Interviewer: The target is a bacterial MoaD/ThiS family protein, with this sequence: MNKLQVLGRAGHTELVWEREKVEEEDPETLEVIAEAERIVNEAFARGQAVFRLDDPDGTAERIHEFDATAPLTVVVPRIAGG

The starting antibody Fv, numbered sequentially along each chain, is: VH: QVQLVQSGAEVKKPGSSVKVSCKASGGNVNDYVVSWVRQAPGQGLEWMGWILSVLGATNYAQKFQGRVIITADESSNTAYMELNSLKSEDTAVYYCAKNNFTLNLDNGSPGGPWFAIWGQGTMVTVSS VL: DIVLTQTPLSLPVSLGDQASISCRSSQSLVNSNGNNYLHWYLQKPGQSPKLLIYKASNRASGVPDRFSGSGSGTDFTLKISRVEAEDLGVYFCSQGLHNYPPTFGAGTKLELK

Co-folded model of the target and the binder:
Amino acid sequence: MNKLQVLGRAGHTELVWEREKVEEEDPETLEVIAEAERIVNEAFARGQAVFRLDDPDGTAERIHEFDATAPLTVVVPRIAGG
Amino acid sequence: QVQLVQSGAEVKKPGSSVKVSCKASGGNVNDYVVSWVRQAPGQGLEWMGWILSVLGATNYAQKFQGRVIITADESSNTAYMELNSLKSEDTAVYYCAKNNFTLNLDNGSPGGPWFAIWGQGTMVTVSS
Amino acid sequence: DIVLTQTPLSLPVSLGDQASISCRSSQSLVNSNGNNYLHWYLQKPGQSPKLLIYKASNRASGVPDRFSGSGSGTDFTLKISRVEAEDLGVYFCSQGLHNYPPTFGAGTKLELK
Repeated sequence: MNKLQVLGRAGHTELVWEREKVEEEDPETLEVIAEAERIVNEAFARGQAVFRLDDPDGTAERIHEFDATAPLTVVVPRIAGG
Repeated sequence: QVQLVQSGAEVKKPGSSVKVSCKASGGNVNDYVVSWVRQAPGQGLEWMGWILSVLGATNYAQKFQGRVIITADESSNTAYMELNSLKSEDTAVYYCAKNNFTLNLDNGSPGGPWFAIWGQGTMVTVSS
Repeated sequence: DIVLTQTPLSLPVSLGDQASISCRSSQSLVNSNGNNYLHWYLQKPGQSPKLLIYKASNRASGVPDRFSGSGSGTDFTLKISRVEAEDLGVYFCSQGLHNYPPTFGAGTKLELK
């Protein structure tokens, strides 16, 4: 299972997909991945940080491009005043 | 791999300020957490705070709140620690260190660090 | 803040001895994923600390296998199976539990008797 989590004040947005369905080229799964990539690329354009984690408590690694194979991708909003 | 090189030793008077630099190579200072840890002569280690520059996030130990400012400059790939209102008790070696970290998935703040890579240390002596 | 208590504070040894250092935490260092956020460092005279063990039992890159870490929750141990001259110095435990400031034990000086 792969997840994009976009953190936000009112809650967070989640997109989830499965590696097996990607390998099968499932059209609905490919659409979810395309939306995840669009969200992540918009985050980069806004100067937001994006991190890869192997699990929710794992070591975070800042990334500079979307990776659909990452177990967890987290978009962090900018905090006012830094 | 990442290396951290700190500025040289300083001698300061009480009431003044010091700003220690920590230049990174082999990586981008904005991509990782930099912590500052000090060690008074013959004493143990004391964490002062950290910065994760890409988030504009800093966290200071309560003991230093109001006296310490931790910053980073991407263009020079350098982190800084400034300590104000110096006292003789501030005489110590000051280390910068790169942290491995986790994220709080509710708010995106970093936590859970261990200090994988250390700078060589900067001796700051505060004497009248 | 989380207090780490190291014992002993001084550990005189002969080269080739087995050495054992204890670190006790004022509260559990186990995270929700079952990992213990307790770490070990060695500081040789005149040098910066160097990471030996992270998350209780994982050796850092380049650390010899004579070093091992064990323990869970509040009680942790660092063992050196055969002390060599390069192992002398001060050993610190440290915790990095979520939502707590990092703290260090007072150190254990491993020295020749």

Designer: Every structure and change in binding discussed here is a prediction rather than a measurement.

Interviewer: Take heavy leucine 55 to alanine with heavy leucine 105 to asparagine. What do the leucines touch, and how does the mutant fare?

Designer: Leu55, in CDR-H2, rests on the target's Phe51 and Val76, and Leu105, in CDR-H3, on its Pro56 and Val74. The mutant scores far below the starting design, our reference, and cannot be placed reliably on the target. Shrinking one leucine and making the other polar probably gives up hydrophobic contact, though their shares of the loss are unknown.

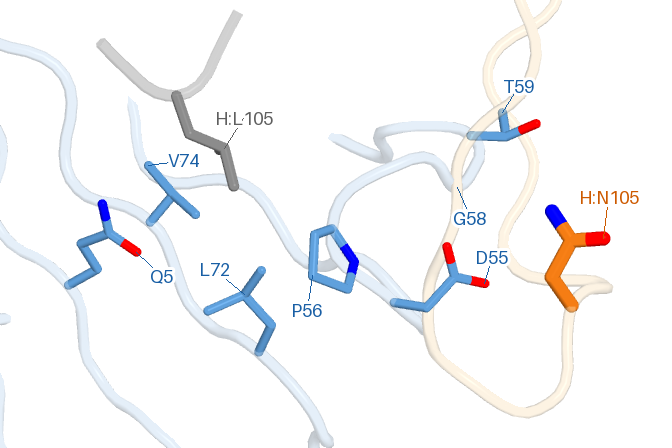
Heavy leucine 105 to asparagine, overlaid on the reference pose near Pro56 and Val74, with the old side chain gray, the new one orange and target residues blue. Only one of the repeated predictions is pictured each time, with dashes for its possible hydrogen bonds; the discussion ignores those that don't recur across predictions.

Interviewer: What about heavy glycine 108 to arginine with light serine 32 to threonine?

Designer: Gly108, in CDR-H3, grazes the target's Leu7 and Val76, while Ser32, in CDR-L1, has no lasting contact. The pair is predicted to be severely damaging, and the binding geometry becomes uncertain. A long, charged arginine may suit that nonpolar surface poorly, but the threonine could contribute too.

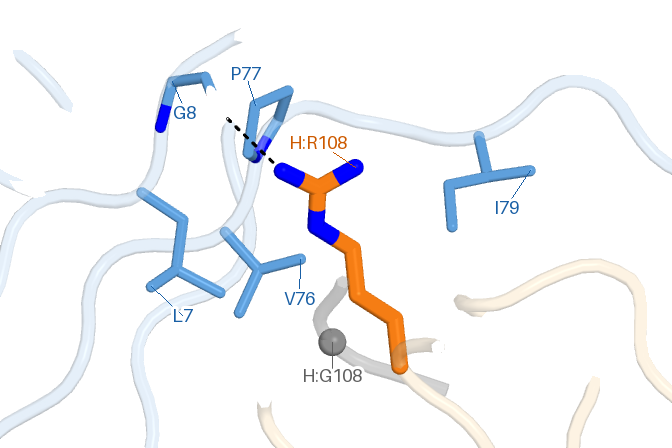
Heavy glycine 108 to arginine, with the target's Leu7, Val76 and Pro77.

Interviewer: And heavy alanine 57 to asparagine?

Designer: This CDR-H2 alanine does not engage the target. The mutation is predicted to be tolerated, with no real gain, so alanine stays. Asparagine finds no partner either, which probably explains the indifference.

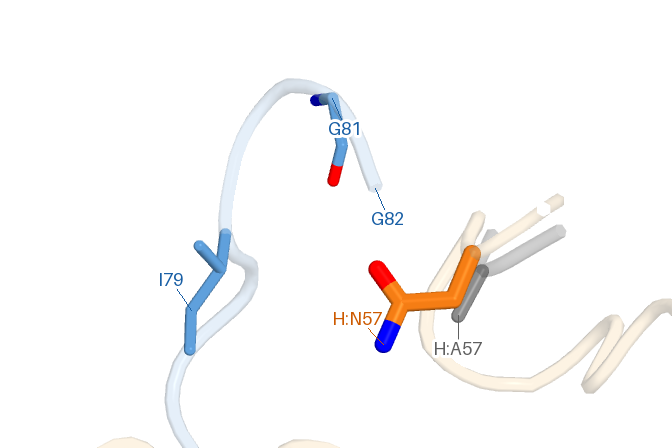
Heavy alanine 57 to asparagine, with the target's Ile79, Gly81 and Gly82.

Interviewer: How does heavy leucine 105 to arginine do?

Designer: It replaces the leucine lying against the target's Pro56 and Val74, and is computed to be unfavorable. Arginine still touches Pro56 and hydrogen-bonds to its backbone, but loses Val74. The polar bond apparently does not repay the lost hydrophobic fit.

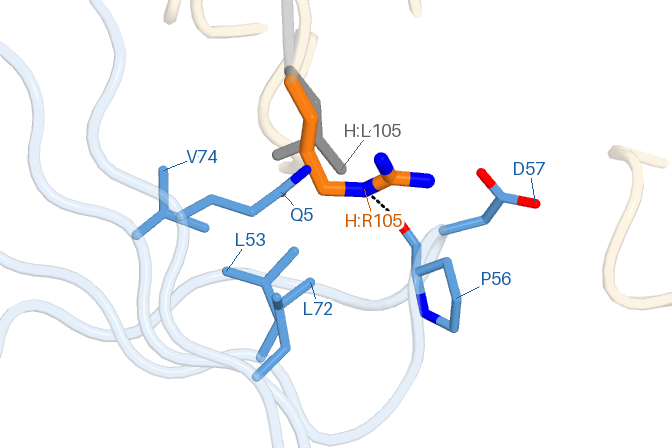
Heavy leucine 105 to arginine, with the target's Pro56, Leu72 and Val74.

Interviewer: Suppose we combine heavy leucine 52 to glutamine and heavy threonine 102 to alanine.

Designer: Leu52, in CDR-H2, has no regular target contact, and Thr102, in CDR-H3, brushes the target's Asp57, Gly58 and Ala60. This mutant underperforms badly in silico. Glutamine touches nothing consistently, and alanine loses only the faint contact with Ala60, which hardly explains such a drop. Either original residue might support the shape of its loop.

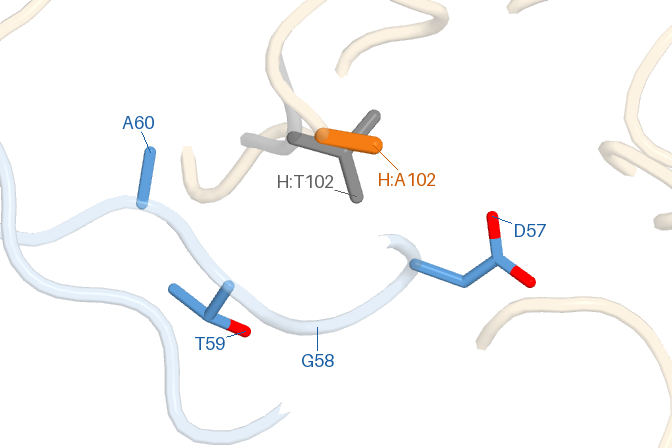
Heavy threonine 102 to alanine, with the target's Asp57, Gly58 and Ala60.

Interviewer: What happens with heavy glycine 108 to aspartate and light asparagine 31 to lysine?

Designer: Gly108 skims the target's Leu7 and Val76, and Asn31, in CDR-L1, just reaches its Asp57. Together the mutations are computed to be highly unfavorable, leaving no trustworthy model of the complex. Lysine might seem a natural partner for Asp57, but we cannot judge it separately. An aspartate beside nonpolar residues could be costly, as could losing glycine's flexibility.

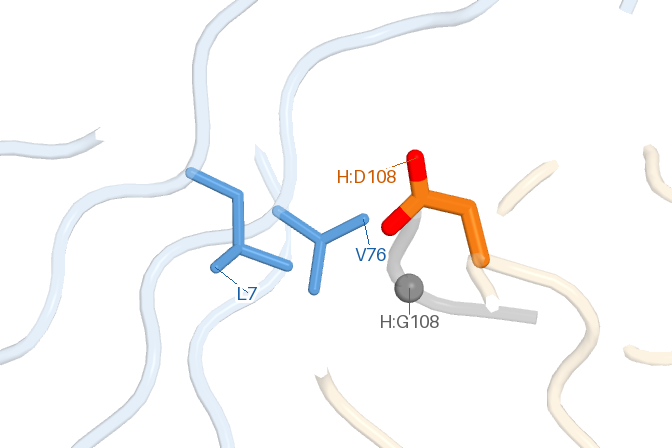
Heavy glycine 108 to aspartate, overlaid on the reference pose beside the target's Leu7 and Val76.

Interviewer: And heavy aspartate 31 to lysine?

Designer: Asp31, in CDR-H1, lies against the target's Arg62, forms a salt bridge with it and hydrogen-bonds to the target's His64. The mutant scores far below the reference, and its placement is unreliable. Reversing the charge probably turns attraction to Arg62 into repulsion, and this time a single mutation accounts for the loss.

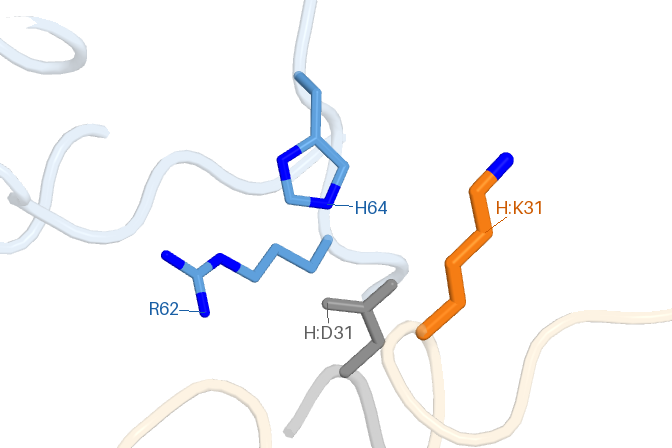
Heavy aspartate 31 to lysine, with the target's Arg62 and His64.

Interviewer: How about heavy proline 113 to methionine with light asparagine 31 to serine?

Designer: Pro113, in CDR-H3, makes no persistent target contact, and Asn31 only grazes the target's Asp57. The combination is predicted to be advantageous and becomes the reference. Neither new residue holds a contact with the target, so the contacts do not explain the gain. The loops may settle differently, but neither mutation can take the credit alone.

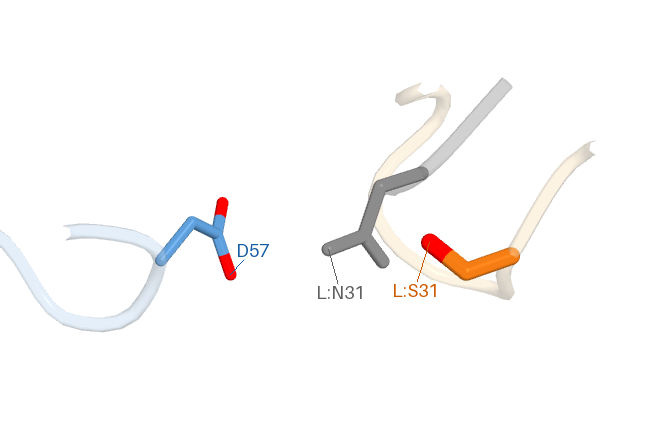
Light asparagine 31 to serine, with the target's Asp57.

Interviewer: What comes of heavy asparagine 28 to leucine plus heavy glycine 108 to tyrosine?

Designer: Asn28, in CDR-H1, lightly touches the target's His64, as Gly108 does its Leu7 and Val76. The mutant underperforms the reference in silico. Leu28 keeps the faint contact, while Tyr108 settles against the target's Leu7, Val76 and Pro77 and hydrogen-bonds to the Gly8 backbone. Heavy Leu55 gains contact with Phe51, which it lacks in the current reference, but heavy Leu105 loses Pro56. The ring may displace CDR-H3, though Leu28 could also be responsible. Added contacts need not improve a design.

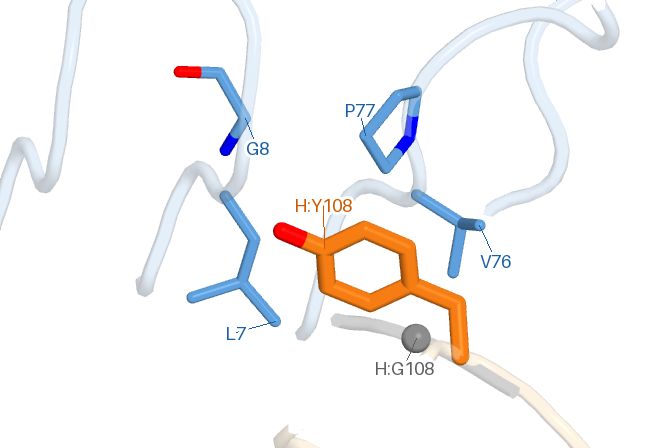
Heavy glycine 108 to tyrosine, with the target's Leu7, Gly8, Val76 and Pro77.

Interviewer: Does heavy glycine 56 to aspartate matter?

Designer: Gly56, in CDR-H2, stands clear of the target. The mutation is computed to be neutral and is not kept. Aspartate forms no lasting contact either, so its charge presumably faces solvent.

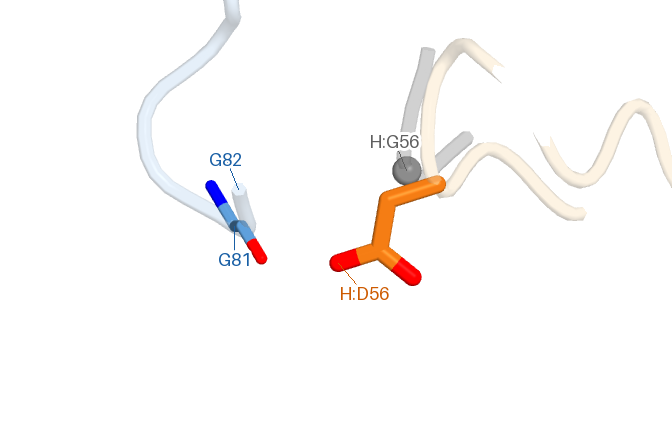
Heavy glycine 56 to aspartate, with the target's Gly81 and Gly82.

Interviewer: And heavy tyrosine 32 to leucine?

Designer: Although it adjoins Asp31 in CDR-H1, Tyr32 does not engage the target. The mutant scores level with the reference, which stays. Leucine is also out of reach, suggesting that the interface does not need this ring.

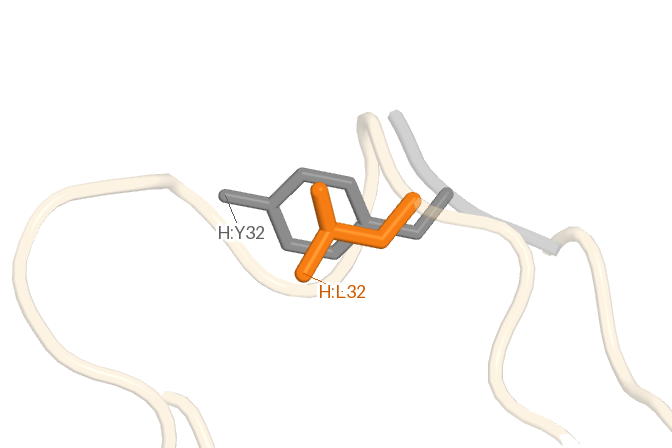
Heavy tyrosine 32 to leucine, with no target residue near enough to draw.

Interviewer: What does heavy leucine 105 to arginine do in the current reference?

Designer: The leucine still sits against the target's Pro56 and Val74, and replacing it is again predicted to be damaging. Arginine now hydrogen-bonds to the target's Gln5 and leans on Pro56 and Leu72, while heavy Leu55 picks up Ile79. Both arginine mutants lose Val74, strengthening the inference that this spot prefers a compact hydrophobic side chain.

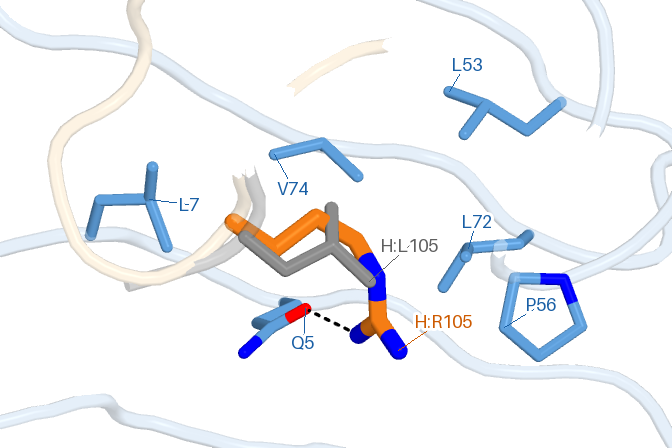
Heavy leucine 105 to arginine, with the target's Gln5, Pro56, Leu72 and Val74.

Interviewer: What about light proline 102 to leucine?

Designer: This CDR-L3 proline has no regular contact with the target. The mutant scores above the reference and replaces it. Leucine does not reach the target either, but heavy Leu55 regains the target's Phe51. The effect is probably indirect, perhaps through loop shape or the fit between heavy and light chains.

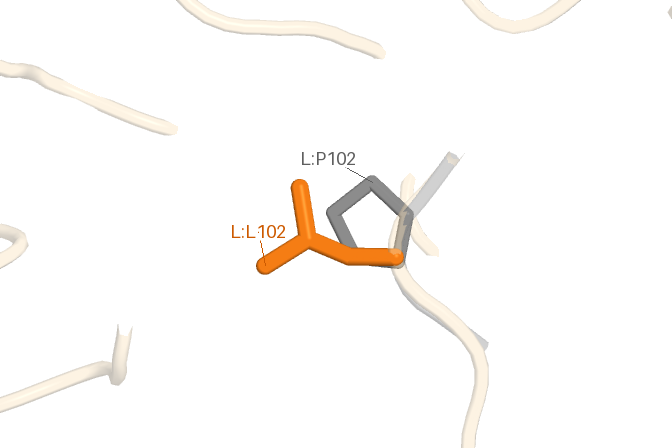
Light proline 102 to leucine, with no target residue near enough to draw.

Interviewer: And light asparagine 33 to tyrosine?

Designer: In the reference, this CDR-L1 asparagine touches the target's Asp57 and hydrogen-bonds to it. The mutation is computed to be favorable and is carried forward. Tyrosine gives up that bond but lies against both Pro56 and Asp57. Meanwhile light Ser31 gains a hydrogen bond to Asp57, and heavy Thr102 closes on Asp57 and Gly58. The ring likely covers this target loop better while a neighbor takes over the polar role.

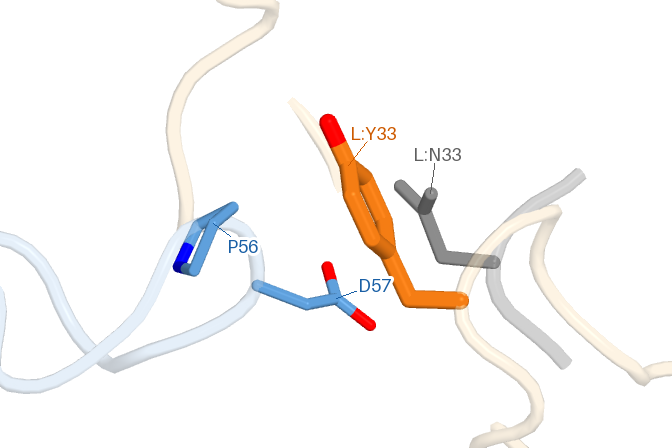
Light asparagine 33 to tyrosine, with the target's Pro56 and Asp57.

Interviewer: How does heavy valine 54 to asparagine fare with heavy phenylalanine 101 to tyrosine?

Designer: Val54, in CDR-H2, contacts the target's Ala49 and Arg62. Phe101, in CDR-H3, rests on its Phe51 and Ala60, with a backbone-to-backbone hydrogen bond to Ala60. This mutant scores below the reference. Tyrosine preserves those interactions, but asparagine loses Ala49. Heavy Leu55 also loses Phe51 and Val76, and light Tyr37 no longer presses against Asp57. Added polarity may loosen the hydrophobic patch, although either mutation could be the cause.

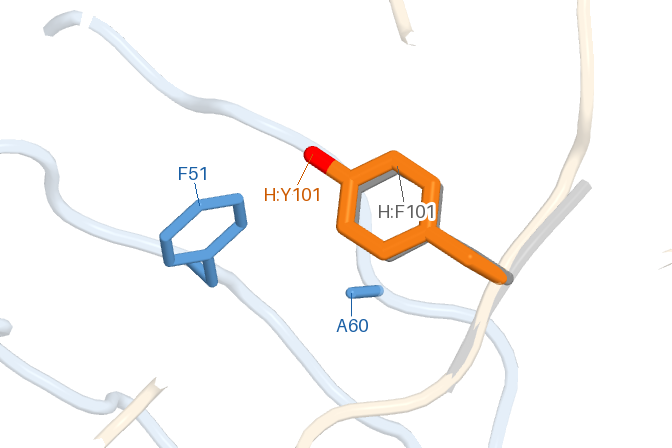
Heavy phenylalanine 101 to tyrosine, with the target's Phe51 and Ala60.

Interviewer: And light lysine 55 to arginine?

Designer: Lys55, in CDR-L2, hydrogen-bonds to the backbone of the target's Asp57. The swap is predicted to be tolerated without benefit, so lysine remains. Arginine makes the same bond, suggesting that either basic side chain can serve.

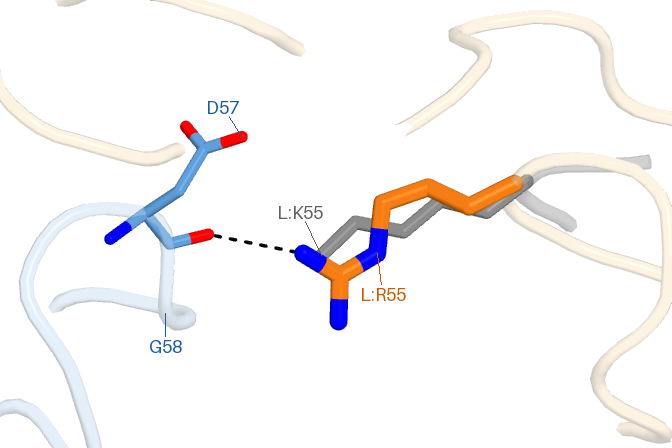
Light lysine 55 to arginine, with the target's Asp57 and Gly58.

Interviewer: Which design is best overall?

Designer: The one combining heavy proline 113 to methionine, light asparagine 31 to serine, light proline 102 to leucine and light asparagine 33 to tyrosine. It scores far above the start, with a confidently modelled interface. Its sequence is: VH: QVQLVQSGAEVKKPGSSVKVSCKASGGNVNDYVVSWVRQAPGQGLEWMGWILSVLGATNYAQKFQGRVIITADESSNTAYMELNSLKSEDTAVYYCAKNNFTLNLDNGSPGGMWFAIWGQGTMVTVSS VL: DIVLTQTPLSLPVSLGDQASISCRSSQSLVSSYGNNYLHWYLQKPGQSPKLLIYKASNRASGVPDRFSGSGSGTDFTLKISRVEAEDLGVYFCSQGLHNYPLTFGAGTKLELK

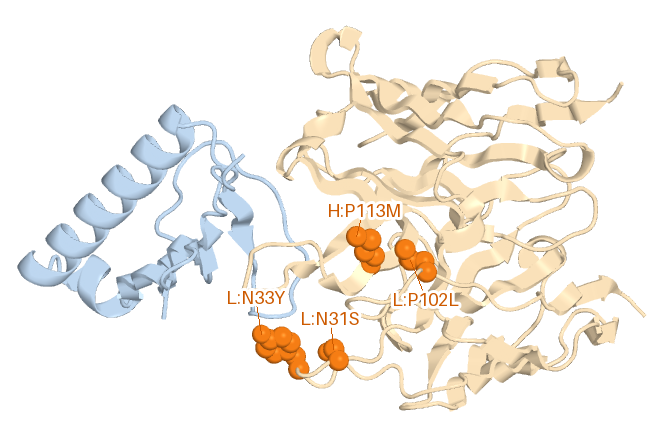
The final complex, with the target pale blue, the antibody pale orange and side chains that differ from the start as orange spheres.

Interviewer: So what does this target want from a binder?

Designer: The predictions favor hydrophobic side chains over its strands: heavy Leu55, Phe101, Leu103 and Leu105 cover Phe51, Val74 and Val76, with heavy Val54 beside Ala49. They also favor an acidic residue at heavy 31, facing the target's Arg62 and His64.

Along the target's loop from Pro56 to Ala60, they favor an aromatic ring at light 33, close contact from heavy Asn100 and Thr102, and the backbone bond from heavy Phe101. Hydrogen-bond donors surround the target's Asp57: light Ser31, Asn35, Tyr37 and His98, with lysine or arginine at light 55 reaching its backbone. Away from the target, the predictions prefer leucine at light 102, and methionine at heavy 113 as part of its pair with light Ser31.

They argue against lysine at heavy 31 and arginine at heavy 105. More tentatively, since these mutations come only in pairs, they favor keeping heavy Gly108, Leu52 and Thr102, and avoiding smaller or more polar residues over the hydrophobic patch.